Designing an antibody Fv against baculoviral IAP repeat-containing protein 7-B-like from Lingula unguis

Target sequence: MRVEDFAVDALFAGPAYPQFTDICNRRATFGTWPLFLPELPDKLQAAGFFYTGFCDYVTCFYCGGQLRNWEDEGGSLTNVAWLEHARWVPRCPFLIAEKGQQFIDMVQSIYPPK

Starting Fv, with heavy (HC) and light (LC) chains each numbered sequentially: VH: DVQLQESGPSLVKPSQTLSLTCSVTGDLLLGGPWSWIRKFPGNRLEYMGYVHQFLPPFYNPSLKSRISITRDTSKNQYYLDLNSVTTEDTATYYCANLQRGYWGQGTLVTVSA VL: DIVLTQSPATLSVTPGNSVSLSCRASQSVSKWFHWYQQKSHESPRLLIKYASTLESGIPSRFSGSGSGTDFTLSINSVETEDFGMYFCQQSDDMPITFGGGTKLEIK

This is the structural model for those sequences.
């Protein structure tokens, strides 16, 4: 991938789920978030995710990336949703715009996908 | 206070299309999954598939060539179409939202010549 | 498909005694596992969600345990209203699948 092609594609491709560009619309999807899971909805919606209503699957409104198997972070100071977004979908245009490439590169170095 | 109600024919001839409606009251047909499930004689339950407000539908691979699930948000309804039925499709059909614990009453559909 | 195997197929119990129903999954479903009750001519009723979380409105004599592949539904001091069919269900992978059921009947 070249940076020029990626940037142009990101600008014209647009979000996969445009209705969820608004964070309030993403927040509204978490009403059935399982209670036994960590208190993640605020972090998830901030990181671009909305809840699918199935298991703990969440989907990024922009890249369409789907993540699951969220774990209890025990009061973590780090937004785990941004970390996992950067870990698994490092080329998401929303992620790049909001967190920057330096953050993504750091996550990829420390927490490579498995 | 939330009710799901199945409606449609109770008798369908082989080779025809089985069409059912799920009417949802007391809540809006938002998000998903909004599912169809059937129970055969002998108490075997089979998950047929779902429709979702924003995601692609899912159809059980055992049925995907014959099944279609659609929705009409303005009527707060979703629908099952099962093509080319045989007597083996005789079952009680339920609409359901499993995440929220909602089940319809079920409607028995008999496929018989 | 993930196969759920329930045992026993039939369980006879005198009201007031306690019982346990078993369900085994053919692969790990983590905690994406649920228990239902279904009485004759009724729709299934959700009892336990996520392996061990009691659904609102369900009596506390019902409880669930397990994770991964082996799950148990327990009914402490069975009441006459508890007789009927019990199904397990996994939601870890599509298609969603159900167990074959356990019939709880009066001894």

All structures and binding outcomes here are computed, not measured.

1. Problem: How would HC Pro33Leu/Phe54Tyr change the interaction with the target? Solution: It is predicted to stay about the same, so the starting design remains the baseline. In CDR-H1, HC residue 33 trades packing on target Gly53 for target Phe54, which LC Ile96 also engages. In CDR-H2, HC Tyr54 keeps target Gln19 and Phe20 and adds Tyr17, with no evident net benefit.

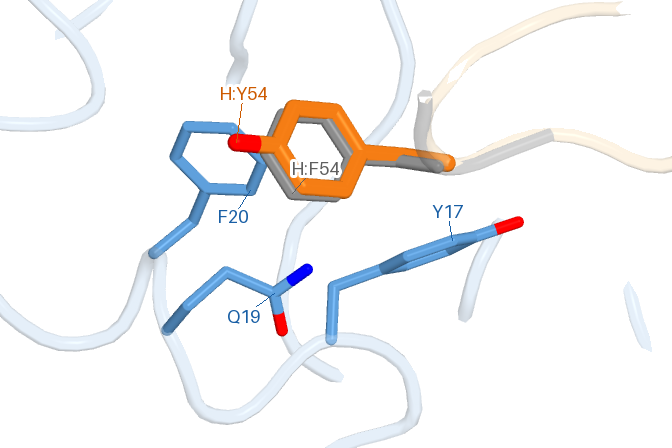
HC Phe54Tyr near target Tyr17, Gln19 and Phe20, with the old side chain gray, the new one orange and target residues blue. The close-ups each come from a single predicted structure, whose polar contacts are dashed; the text goes by what most predictions agree on, which may be fewer bonds.

2. Problem: What happens to affinity with HC Gly32Arg and LC Tyr50Phe? Solution: Predicted affinity falls sharply, and the mutant cannot be placed reliably. In the baseline, HC Gly32 grazes target Thr52 and Gly53, while LC Tyr50 in CDR-L2 rests against target Pro34 and Phe36. Arginine may crowd the first site, or the lost hydroxyl may matter at the second.

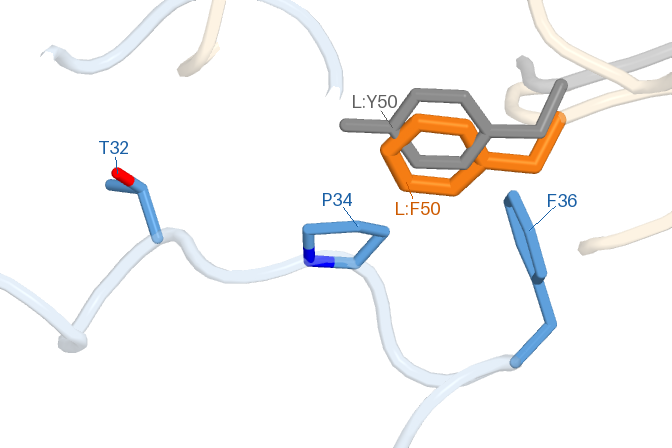
LC Tyr50Phe near target Thr32, Pro34 and Phe36.

3. Problem: Does LC Ser91Gly/Asp92Glu outperform the baseline? Solution: No, it is predicted to do far worse, with no dependable binding pose. In baseline CDR-L3, LC Ser91 brushes target Phe54 and Cys55, and LC Asp92 forms a salt bridge and backbone hydrogen bond with target Arg68. Glutamate preserves the charge, so its extra length or glycine's flexibility may be responsible.

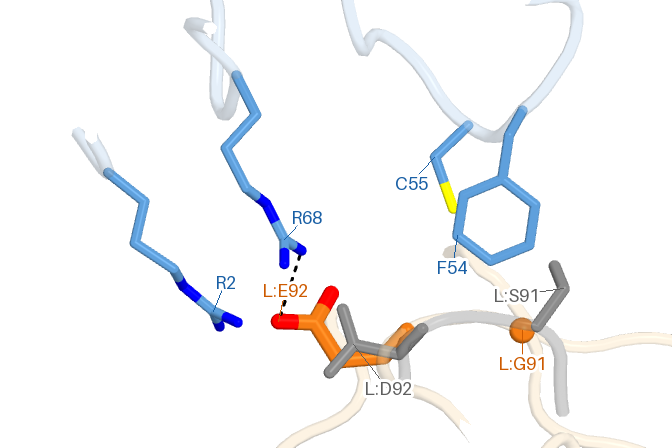
LC Ser91Gly/Asp92Glu near target Arg2, Phe54, Cys55 and Arg68.

4. Problem: State how HC Leu55Arg with LC Tyr50Leu alters the interaction. Solution: The predicted interaction is greatly diminished, and no convincing pose emerges. HC Leu55 in CDR-H2 ordinarily packs against target Tyr17 and Thr52, where a charged side chain may fit poorly. The LC edit also removes the ring that lies against target Pro34 and Phe36.

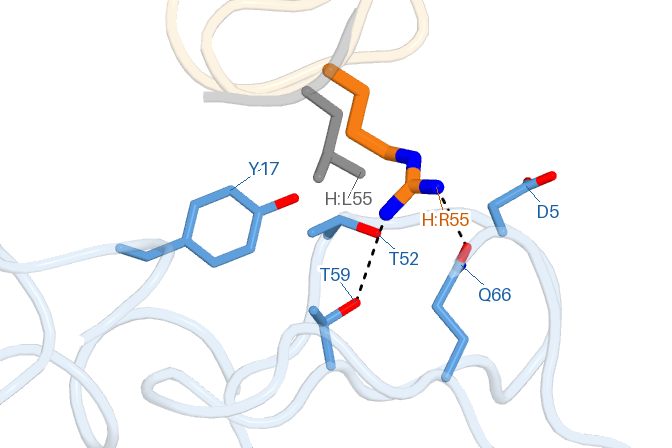
HC Leu55Arg near target Asp5, Tyr17, Thr52, Thr59 and Gln66.

5. Problem: Could LC Tyr50Arg/Ile96Val boost binding? Solution: No, predicted binding drops steeply and the pose is uncertain. LC Ile96 in CDR-L3 has no consistent target contact in the baseline. Suspicion therefore falls on LC Arg50, which brings charge to the nonpolar target Pro34 and Phe36.

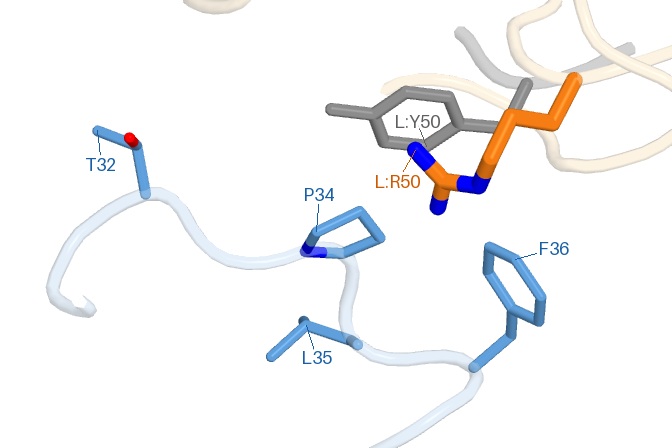
LC Tyr50Arg near target Thr32, Pro34, Leu35 and Phe36.

6. Problem: How would HC Leu55Val with LC Ile96Val change the interaction? Solution: Little change is predicted, and the baseline stays. The shorter but still hydrophobic HC Val55 holds target Tyr17 and loses Thr52, while LC Val96 just reaches target Phe54. Tolerance of Val96 here further implicates LC Tyr50Arg in the previous mutant.

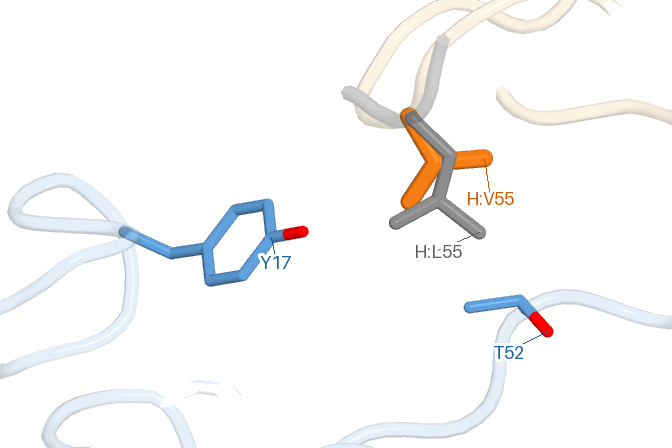
HC Leu55Val near target Tyr17 and Thr52.

7. Problem: What happens to affinity with HC Pro33Met and LC Asp92Phe? Solution: Predicted affinity holds about steady, so neither edit is kept. HC residue 33 moves from target Gly53 to Thr52 and Phe54, and LC Ile96 also meets target Phe54. LC Phe92 retains the backbone hydrogen bond to target Arg68 and packs against it. LC Asp93 takes over the salt bridge, perhaps compensating for the lost charge.

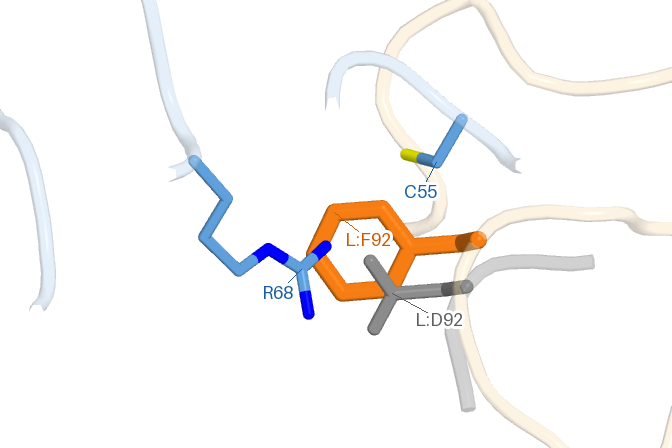
LC Asp92Phe near target Cys55 and Arg68.

8. Problem: Does HC Phe54Leu with LC Asp92Gly outperform the baseline? Solution: No, it is predicted to fall far behind, without a trustworthy pose. The edits remove both the ring against target Gln19 and Phe20 and the acid paired with target Arg68. Because phenylalanine is tolerated at LC 92, lost aromatic packing or a looser CDR-L3 seems likelier than charge loss alone.

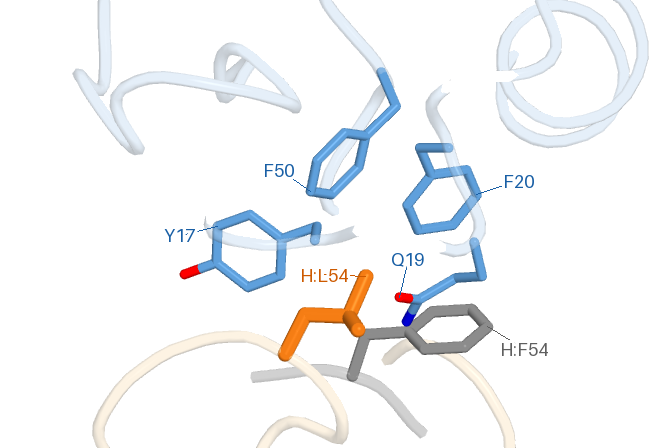
HC Phe54Leu near target Tyr17, Gln19, Phe20 and Phe50.

9. Problem: State how HC Pro33Ile with LC Ser91Arg alters the interaction. Solution: The predicted interaction is diminished, and the mutant's placement is unclear. HC Pro33 normally sits against target Gly53, but that position has accepted leucine and methionine. The likelier difficulty is fitting arginine where the small LC Ser91 skims target Phe54 and Cys55.

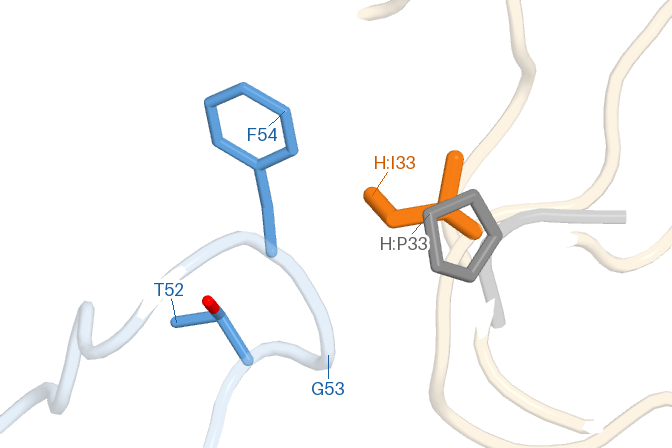
HC Pro33Ile near target Thr52, Gly53 and Phe54.

10. Problem: Could HC Phe54Tyr with LC Asp93Glu boost binding? Solution: Yes, predicted binding improves, and this mutant becomes the baseline. HC Tyr54 keeps target Phe20, exchanges Gln19 for Phe50, and hydrogen-bonds to the backbone of target Tyr51. LC residue 93, previously without a stable contact, now grazes target Phe54, and LC Ile96 packs there too. The same tyrosine brings no gain in mutant 1, so its contribution may depend on the accompanying edit.

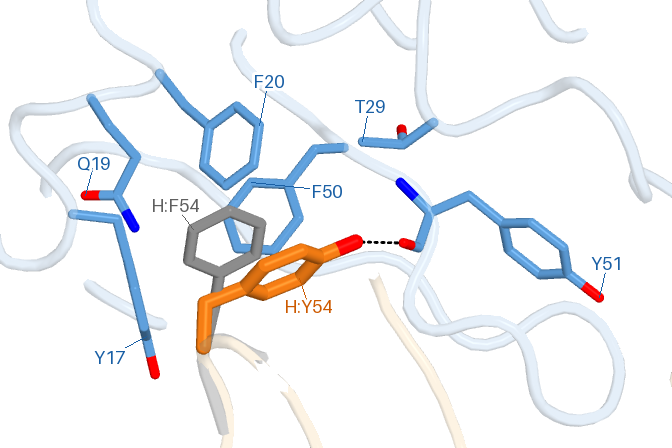
HC Phe54Tyr near target Tyr17, Gln19, Phe20, Thr29, Phe50 and Tyr51.

11. Problem: How would HC Leu55Gln with LC Asp92Gln change the interaction? Solution: It is predicted to weaken. HC Leu55 now packs against target Tyr17, Phe50 and Thr52, but glutamine keeps only Thr52, suggesting that a polar side chain suits those rings poorly. LC Gln92 gives up the bonds to target Arg68 for a hydrogen bond to Asn69. HC Arg100 also loses its packing on target Thr32.

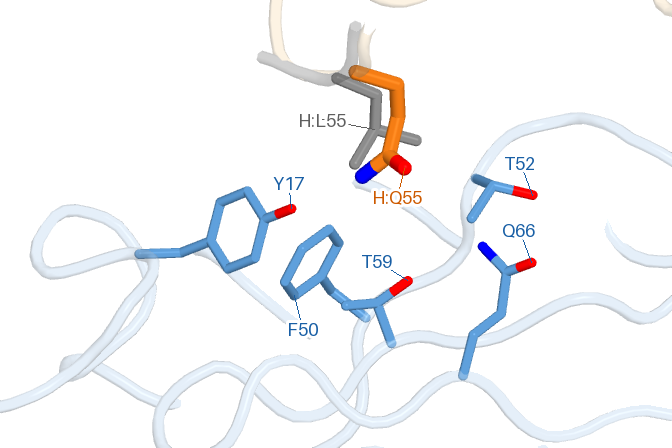
HC Leu55Gln near target Tyr17, Phe50, Thr52, Thr59 and Gln66.

12. Problem: What happens to affinity with HC Leu55Tyr and LC Asp92Arg? Solution: Predicted affinity plunges, and no reliable pose is found. Tyrosine may be too bulky for leucine's place against target Tyr17, Phe50 and Thr52. LC Arg92 also replaces the acidic partner of target Arg68 with a potentially repelling charge.

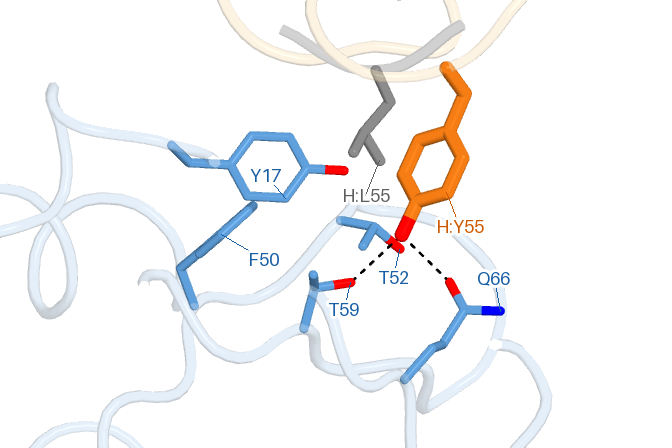
HC Leu55Tyr near target Tyr17, Phe50, Thr52, Thr59 and Gln66.

13. Problem: Does HC Leu55Gly with LC Tyr50Asp outperform the baseline? Solution: No, it is predicted to be much weaker, with an unresolved pose. Glycine offers no side chain to target Tyr17, Phe50 and Thr52, and aspartate puts a charge by target Pro34 and Phe36. Either edit could disrupt hydrophobic packing.

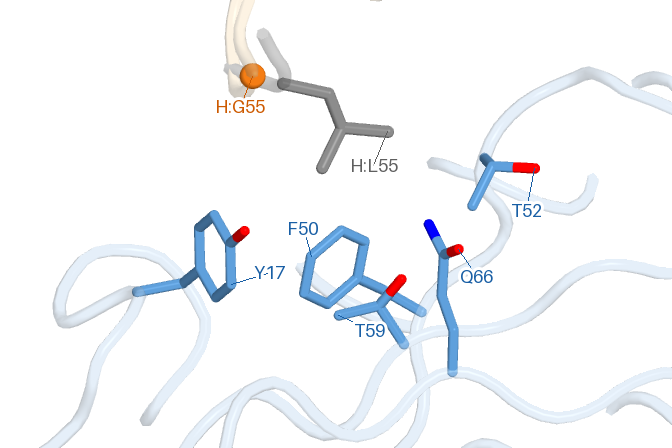
HC Leu55Gly overlaid on the baseline pose, near target Tyr17, Phe50, Thr52, Thr59 and Gln66.

14. Problem: State how HC Gln99Val with LC Ile96Met alters the interaction. Solution: The predicted interaction is diminished. HC Gln99 in CDR-H3 hydrogen-bonds to target Tyr51 and the Thr32 backbone, and packs on Thr32 and Gly53. Valine retains only the Thr32 packing, and HC Pro33 loses target Gly53 as well. LC Met96 preserves contact with target Phe54, so the missing amide is the more plausible cause.

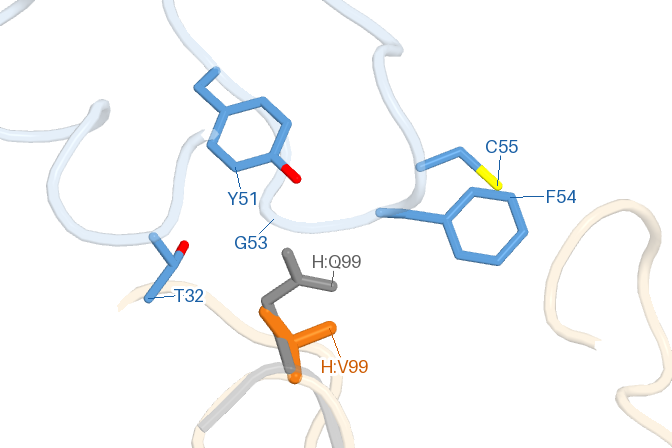
HC Gln99Val near target Thr32, Tyr51, Gly53, Phe54 and Cys55.

15. Problem: Could LC Ser30Lys/Ser91Ala boost binding? Solution: Yes, predicted binding strengthens, making this the new baseline. In CDR-L1, LC Ser30 has no lasting contact, whereas lysine reaches target Asn69 with a hydrogen bond, despite nearing the positive Arg68. LC Ala91 touches target Phe54 and Cys55 as lightly as serine does, and LC Asp92 gains a backbone hydrogen bond with target Tyr57. The added bonds may outweigh the repulsion.

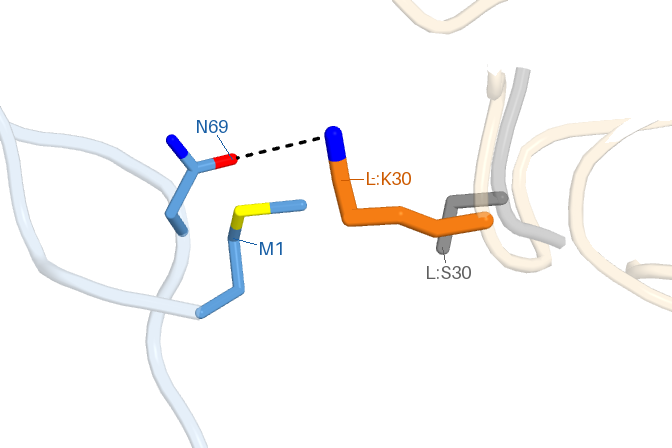
LC Ser30Lys near target Met1 and Asn69.

16. Problem: How would LC Trp32Phe/Asp92Tyr change the interaction? Solution: It is predicted to strengthen, and both edits are kept. In CDR-L1, the smaller LC Phe32 preserves packing on target Pro34, Phe36, Cys55 and Asp56. LC Tyr92 exchanges the bonds to target Tyr57 and Arg68 for a hydrogen bond to Asn69. LC Tyr50 and Thr53 gain target Leu35, LC Lys31 packs on target Phe36, and LC Lys30 no longer lies close to target Arg68. Broader packing and less repulsion may explain the gain, although HC Tyr54 loses its bond to target Tyr51.

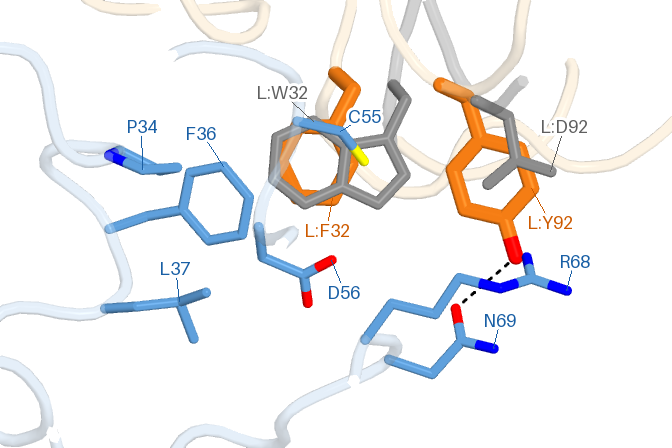
LC Trp32Phe/Asp92Tyr near target Pro34, Phe36, Leu37, Cys55, Asp56, Arg68 and Asn69.

Mutant 16 is the best overall, carrying HC Phe54Tyr and LC Ser30Lys/Trp32Phe/Ser91Ala/Asp92Tyr/Asp93Glu. It is predicted to bind far better than the start, with moderate confidence in the modelled interface.

Final sequence: VH: DVQLQESGPSLVKPSQTLSLTCSVTGDLLLGGPWSWIRKFPGNRLEYMGYVHQYLPPFYNPSLKSRISITRDTSKNQYYLDLNSVTTEDTATYYCANLQRGYWGQGTLVTVSA VL: DIVLTQSPATLSVTPGNSVSLSCRASQSVKKFFHWYQQKSHESPRLLIKYASTLESGIPSRFSGSGSGTDFTLSINSVETEDFGMYFCQQAYEMPITFGGGTKLEIK

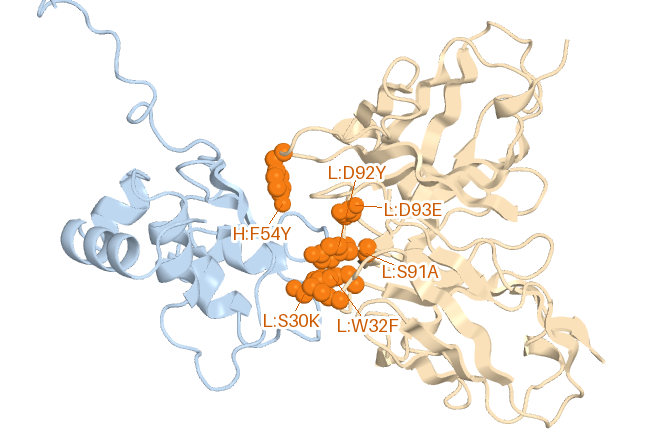
The final complex, with the target pale blue, the binder pale orange and side chains that differ from the start as orange spheres.

The predictions favor aromatic and hydrophobic packing supported by hydrogen bonds, though the paired edits leave individual contributions uncertain. Target Pro34, Leu35 and Phe36 suit a ring at LC 32 and tyrosine at LC 50. Target Tyr17, Phe20 and Phe50 suit an aromatic residue at HC 54 beside leucine, or possibly valine, at HC 55. HC His52 bonds to the target Thr52 backbone, HC Gln99 supplies an amide for target Thr32 and Tyr51, and LC Met94 and Ile96 cover target Phe54. Near target Asn69, the models favor lysine at LC 30 and tyrosine at LC 92, and the salt bridge to target Arg68 appears dispensable.

The predictions argue against replacing LC Tyr50 or HC Gln99, and against polar, bulky or absent side chains at HC 55. They also disfavor arginine at HC 32, glycine or arginine at LC 91, and glycine, arginine, glutamate or glutamine at LC 92.